# Antibody mutations against a Clostridium hemerythrin-like protein

The target is a hemerythrin-like metal-binding protein from Clostridium.

Target sequence: MKLIWEKSLEIGYPDIDNQHKELLERINYFFESVNSGATKEEVIRILDFLEKYTNDHCKLEEEIQRKYNYGKYNQQCIQHQVFRNHLQDIRYIYESYGVTGAVINYMQQKILDFWNYHIQKLDKDFGRFLKEKCKVTI

Starting antibody Fv, numbered sequentially along each chain: VH: QVQLQQPGTDLVKPGASVKLSCKASGYNIERNYLHWVKQRPGQGLEWIGNILDLIEHLNQNEKFKNKATLTVDKSSSTAYMHLSSLTSEDSAVYYCAILFTTPFYWGQGTTLTVSS VL: DIVMTQSQKFMSTSVGDRVSVTCKASQNIGFRLAWYQQKPGQSPKALIYSAAIRASGVPDRFTGSGSGTDFTLTISDVQSEDLTEYFCEQDNPFRLTFGGGTKLEIK

Modelled complex:
Amino acid sequence: MKLIWEKSLEIGYPDIDNQHKELLERINYFFESVNSGATKEEVIRILDFLEKYTNDHCKLEEEIQRKYNYGKYNQQCIQHQVFRNHLQDIRYIYESYGVTGAVINYMQQKILDFWNYHIQKLDKDFGRFLKEKCKVTI
Amino acid sequence: QVQLQQPGTDLVKPGASVKLSCKASGYNIERNYLHWVKQRPGQGLEWIGNILDLIEHLNQNEKFKNKATLTVDKSSSTAYMHLSSLTSEDSAVYYCAILFTTPFYWGQGTTLTVSS
Amino acid sequence: DIVMTQSQKFMSTSVGDRVSVTCKASQNIGFRLAWYQQKPGQSPKALIYSAAIRASGVPDRFTGSGSGTDFTLTISDVQSEDLTEYFCEQDNPFRLTFGGGTKLEIK
């Protein structure tokens, strides 16, 4: 499984778009490692990256969304918190039940759900909002 | 639209077994924890257990380990809870739920009456 | 097991008042706490999750606060339909526990 970066995914704010590209590259690296038999260390590494990334990226998005009074700000906050909770639950499952094909498949599903909902739905709507706002002021 | 459908009532005799159902529509039931919760009349909520079918992960309140067995039939998108050796203490409303998602989903509950 | 305690089983209030329902966890659970409302004969309805995040469609008069072991659901400008029962729940998906409930009644 491999995520493809397409121009249509760009929201038009370089710092956010660059963070989304980095996220895609790290997700694809993890998916490739699964195909070749992900190690415990690789699973921990992607979980650590996602926790840090989610915190830093969400702070940036929330700051920009507040600055421009984006109406779906609360929904973004909820989704970021839900994803962070899912990452903590995955870490518990992994530490309690080990690295199995089923656990890794569950991880991939949750990561993919976050990418699809966050990038392809919520941030596209945010990007459309910024383009409309920025025609006048940025 | 996501719905969890449960039969409204079930009446059984002491000592029997029953299989309670929870059918999900508009949702892939195997991909999240499906929880079962007991509520006796006039009492609070008591968690029985859950199942995440995708990874065959079952968690259960120790109090119910010899009472309840949880399964999922993914082909029918239906979760089941088998209750054995029924007594009057098993008379309660039983809910299925998908929790800690956006939004939370609760079934309407099945009222089980265990009566001679 | 994480024991969730709602020390007040019943609370009296009036329409228009501000009331606070409390919940205490037997150990630090961070922000992993949900609040539910349950009307007679109905399934529970989620109000708050992650201690303070209002569920979709829930009126602004419901607010959640706290972290760690001490949590509060505050209802401002109480409405007649709010005079029902409230439960807290810690959200460890591997072993859920509920508070005993708090019933709000007309004063």

Every structure and effect on binding described here comes from computational prediction rather than measurement.

## The heavy-chain loops

The first design makes heavy L54F in CDR-H2. The starting antibody has no reliable modelled pose, so Leu54 has no known partner. Predicted affinity decreases, and the parent stays. The mutant's position is equally uncertain, leaving no contacts to explain the result.

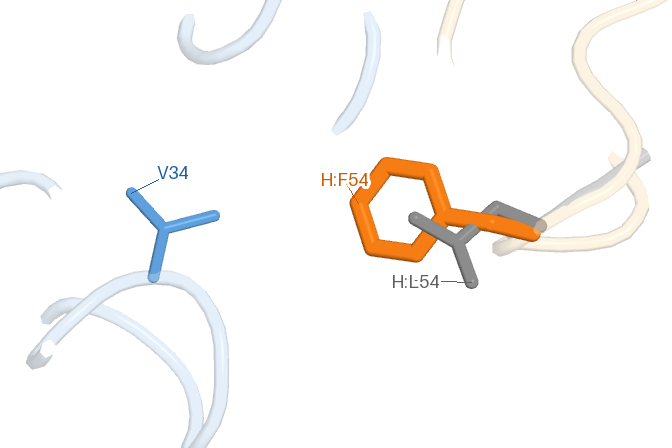
Heavy L54F near target Val34, with the old binder laid onto the new pose, the old side chain in gray, the new one in orange and the target residue in blue. Throughout, dashed lines are the polar contacts of just the one model drawn; the discussion ignores those that don't recur across predictions.

Heavy N59G removes a polar side chain from the same loop, again with no dependable contacts beforehand. The design underperforms in silico and is dropped. It also fails to settle on the target, so the cause is unclear.

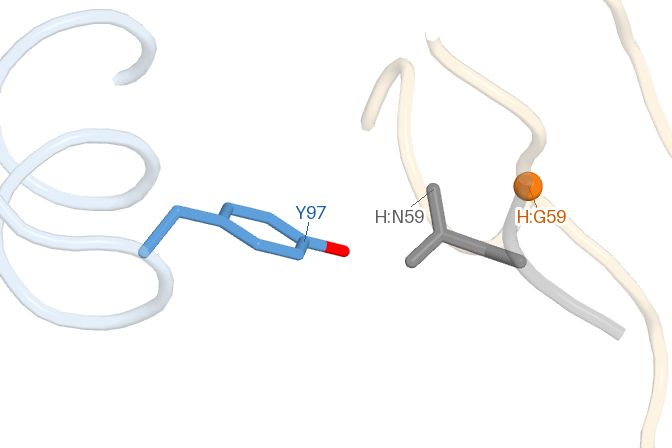
Heavy N59G, shown with target Tyr97.

In CDR-H3, heavy F100D replaces an aromatic ring, whose surroundings are likewise uncertain, with a small acidic group. Predicted affinity increases greatly, and this design becomes the parent. A pose now emerges, with Asp100 lying lightly against target His86, Tyr106 and Lys110. A negative charge may suit the nearby lysine and histidine, although such faint contacts do not fully explain so large a gain.

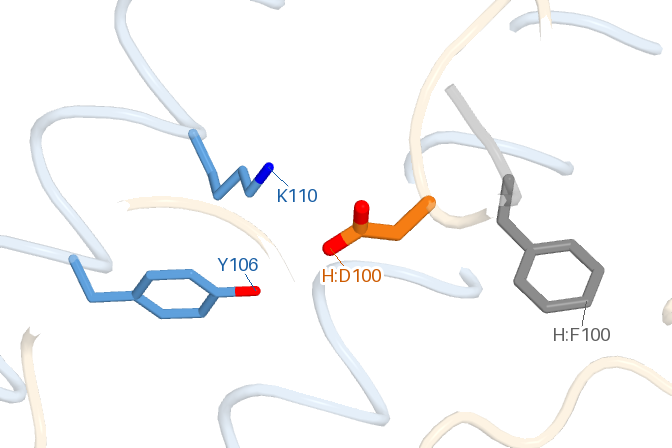
Heavy F100D with target Tyr106 and Lys110, the old binder laid onto the new pose.

## Around target Asp89, Ile93 and Tyr106

Heavy L52F and H57V come together. In the parent, Leu52 rests against target Tyr106, while His57 both packs against and hydrogen-bonds to target Tyr97. The pair is predicted to be harmful and is discarded. Both new residues keep their packing partners, but valine cannot make the histidine's hydrogen bond. The backbone of heavy Leu58 now bonds to Tyr97, and heavy Leu54 loses Tyr106. Either mutation could be responsible.

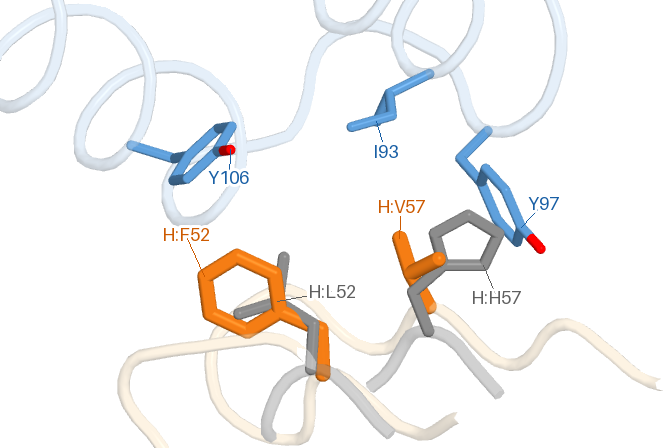
Heavy H57V and L52F with target Ile93, Tyr97 and Tyr106.

The next design pairs heavy L52F, at that same Tyr106 contact, with light F94L in CDR-L3, where Phe94 lies across target Asp89, Tyr92 and Ile93. Predicted affinity falls, so the parent is unchanged. Phe52 still meets Tyr106, but Leu94 no longer reaches Asp89. Heavy Tyr33 takes up packing on Ile93 as heavy Ile55 loses it, and heavy Leu58 and Asn59 gain hydrogen bonds to Tyr97.

Heavy Leu54 again loses Tyr106. Since both L52F designs share this loss, the larger ring may displace its neighbour, though L52F is never tested alone.

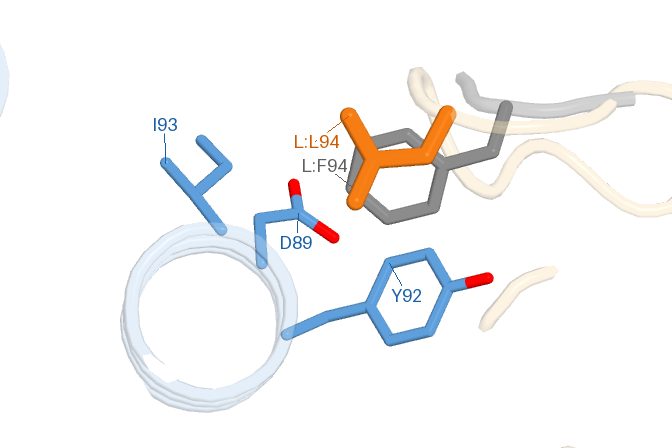
Light F94L with target Asp89, Tyr92 and Ile93.

Light R32N alters a CDR-L1 arginine that packs against target Asn85 and forms a salt bridge with target Asp89. This mutation is predicted to be severely damaging and is rejected. The antibody no longer has a dependable pose. Asparagine is short and neutral, which suggests that the arginine's reach and charge help anchor the whole interface.

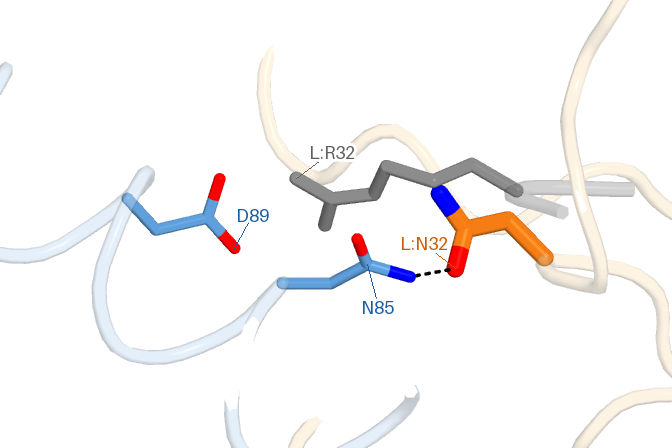
Light R32N with target Asn85 and Asp89.

Heavy H57M is combined with light F31S. His57 hydrogen-bonds to and rests on target Tyr97, and Phe31 lies against target Gln81. The design outperforms the parent in silico, and both mutations are carried forward. Met57 gives up the hydrogen bond but spans target Ile93 and Tyr97, while Ser31 makes no lasting contact. A long, flexible nonpolar side chain plausibly fits this hydrophobic patch, which the short valine covered only at Tyr97. Removing the light-chain ring could also contribute.

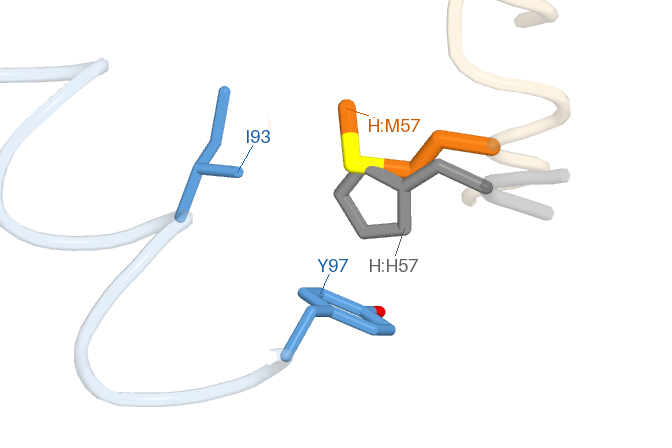
Heavy H57M with target Ile93 and Tyr97.

Heavy I55M and light R32Q follow. Ile55 sits among target Ile93, Ala102 and Tyr106, and Arg32 now hydrogen-bonds to target Gln88 alongside its Asn85 packing and Asp89 salt bridge. Predicted affinity decreases sharply, and neither mutation is kept. Met55 trades Ile93 for target Val103, and Gln32 retains only the Gln88 bond. Light Pro93 and Phe94 leave Asp89, which heavy Tyr33 now packs against and hydrogen-bonds to. Given the R32N result, the missing salt bridge is the likeliest cause, though I55M may add to the loss.

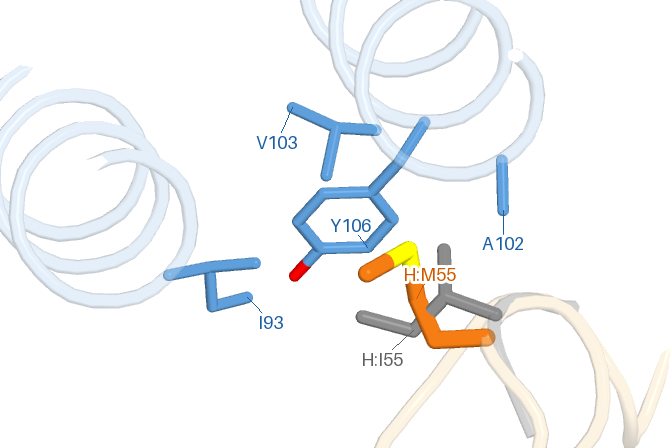
Heavy I55M with target Ile93, Ala102, Val103 and Tyr106.

Heavy L54F returns, this time with light S50G in CDR-L2. Leu54 packs against target Tyr106, whereas Ser50 only grazes target Gln81. The combination is predicted to be advantageous and becomes the parent. Phe54 covers target Asn105 as well as Tyr106, Gly50 stays marginal to Gln81, and light Arg32 gains a hydrogen bond to target Asn85.

The broader ring may help by covering more of the helix, but its effect cannot be separated from that of S50G. L54F lowered predicted affinity in the starting antibody, so any benefit probably depends on an established pose or on the other mutations.

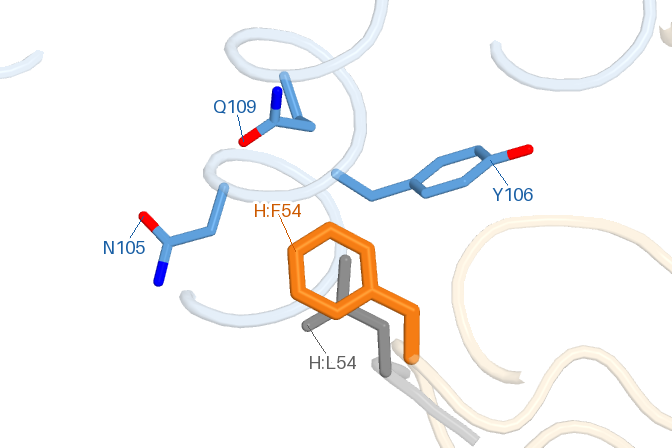
Heavy L54F with target Asn105, Tyr106 and Gln109.

## CDR-H1 and CDR-L3

Heavy N32Y and Y33A change neighbouring CDR-H1 residues with only faint contacts: Asn32 with target His86 and Lys110, and Tyr33 with target Asp89, Ile93 and Tyr106. This design underperforms in silico and is set aside. Tyr32 just brushes Lys110, Ala33 has no steady partner, and heavy Arg31 loses its backbone hydrogen bond to Lys110. The original residues may support the loop's shape despite touching so little.

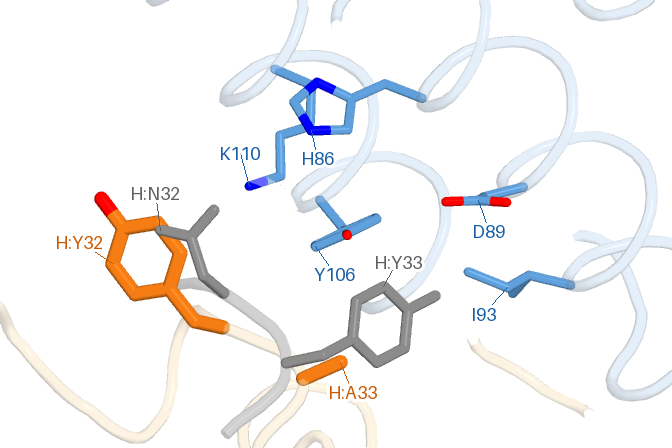
Heavy N32Y and Y33A with target His86, Asp89, Ile93, Tyr106 and Lys110.

Light F94V shrinks the side chain lying on target Asp89, Tyr92 and Ile93. It is predicted to be tolerated, with essentially no change, and the parent keeps Phe94. Val94 loses Ile93 but still packs on the other residues and adds a backbone hydrogen bond to Asp89. Light Pro93 shifts from Asp89 to Tyr92, light Arg32 bonds to the backbone of target Asn85, and heavy Ile55 reaches target Val103. These adjustments seem to offset the missing ring.

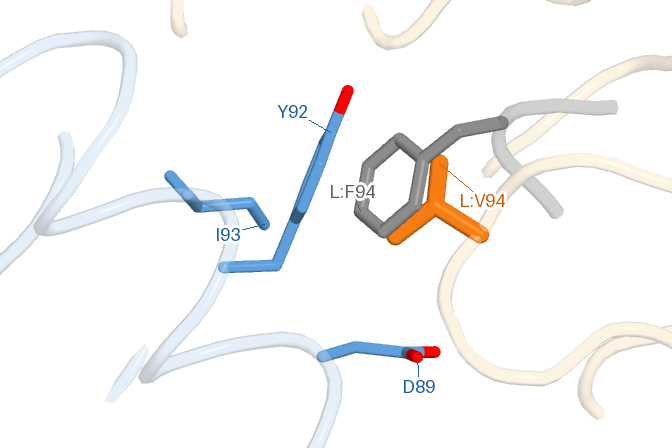
Light F94V with target Asp89, Tyr92 and Ile93.

## Along target Asn74 to His86, and near Lys110

Heavy T101K accompanies light R54Y. Thr101 scarcely meets target Val82, and Arg54 hydrogen-bonds through its backbone to target Asn74. The pair is predicted to be harmful and is not retained. Lys101 finds no stable partner, while Tyr54 keeps the backbone bond and adds packing on Asn74. The hydrogen bond to target Lys110 passes from heavy Arg31 to heavy Asn32. Heavy Phe54 gains target Ala102, and heavy Ile55 exchanges target Tyr106 for Val103. These mixed changes give no clear explanation.

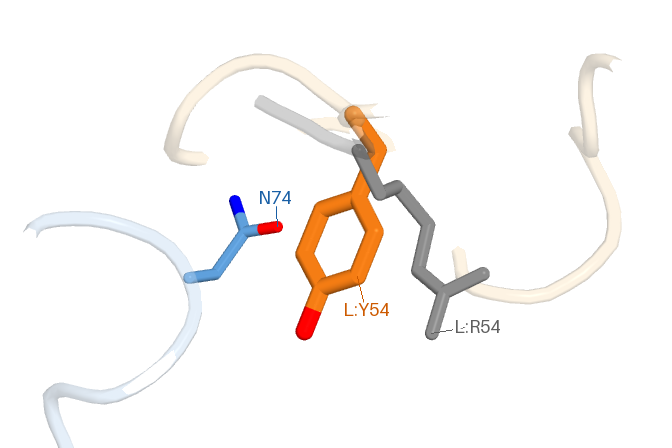
Light R54Y with target Asn74.

Heavy R31L is tried with light P93R. The backbone of Arg31 hydrogen-bonds to target Lys110, and Pro93 rests on target Asp89. Predicted affinity stays about level, so the parent remains. Leu31 only skims target Tyr106 and Gln109, and Arg93 packs on target Tyr92 without forming a salt bridge to Asp89.

Heavy Asn32 takes over the Lys110 bond, heavy Met57 gains Tyr92, and light Arg32 bonds to the backbone of target Asn85. Meanwhile, heavy Leu52 and Ile55 lose Tyr106, and heavy Phe54 loses target Asn105. The gains and losses appear to cancel.

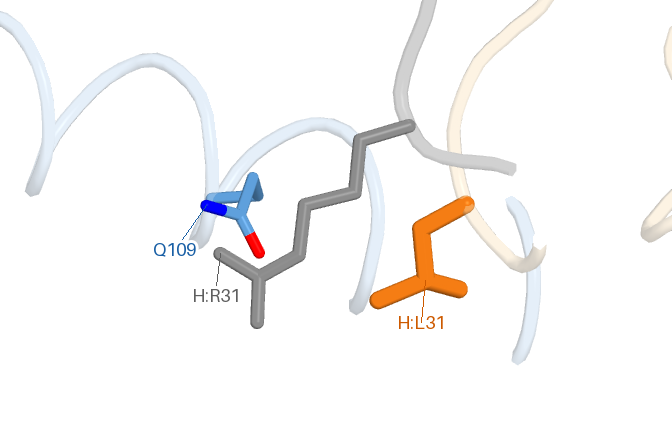
Heavy R31L with target Gln109, the old binder laid onto the new pose.

Heavy D100T is paired with light S31G. In this parent, Asp100 packs against target His86 and hydrogen-bonds to it through its backbone, while Ser31 hardly reaches target Gln81. Predicted affinity drops steeply, and the design is rejected. Neither new residue holds a contact. Light Arg32 loses its hydrogen bond to target Asn85, and light Tyr49 comes away from target Ile78. Together with F100D, this points to the aspartate's importance, although the glycine might also loosen CDR-L1.

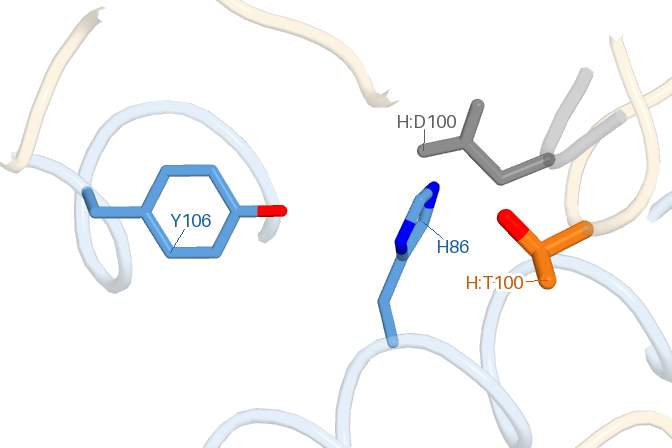
Heavy D100T with target His86 and Tyr106.

## What this target wants

The best design carries heavy L54F, H57M and F100D with light F31S and S50G. Its predicted affinity is far above that of the starting antibody, though its modelled interface is only moderately certain.

Final sequence: VH: QVQLQQPGTDLVKPGASVKLSCKASGYNIERNYLHWVKQRPGQGLEWIGNILDFIEMLNQNEKFKNKATLTVDKSSSTAYMHLSSLTSEDSAVYYCAILDTTPFYWGQGTTLTVSS VL: DIVMTQSQKFMSTSVGDRVSVTCKASQNIGSRLAWYQQKPGQSPKALIYGAAIRASGVPDRFTGSGSGTDFTLTISDVQSEDLTEYFCEQDNPFRLTFGGGTKLEIK

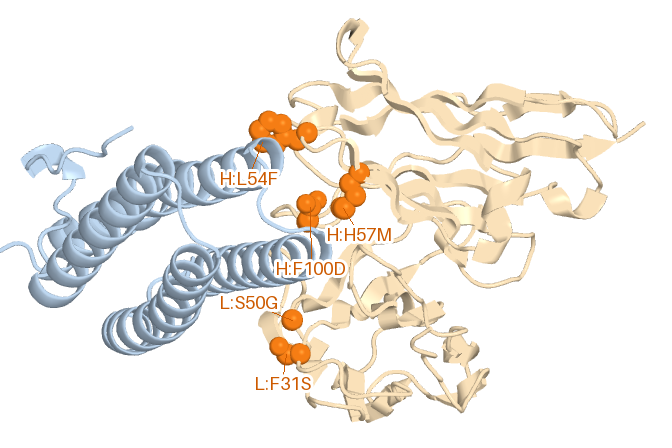
The final complex, with the target in pale blue, the binder in pale orange and the side chains that differ from the start as orange spheres.

On this helical surface, the predictions most clearly favor two charged residues. One is arginine at light 32, reaching target Asn85, Gln88 and Asp89. The other is aspartate at heavy 100, beside target His86.

They also favor nonpolar side chains in CDR-H2. Heavy Leu52, Phe54, Ile55 and Met57 together cover target Ile93, Ala102, Asn105 and Tyr106, although the support for Phe54 and Met57 comes from paired mutations. Light 94 accepts either phenylalanine or valine against target Asp89 and Tyr92, and small residues serve at light 31 and 50. Heavy Thr102 and light Tyr49 and Ile53 pack around target Ile78, but are never varied.

The predictions argue most strongly against neutral replacements for light Arg32 or heavy Asp100. More tentatively, they disfavor a bulky ring at heavy 52 and the joint replacement of heavy Asn32 and Tyr33.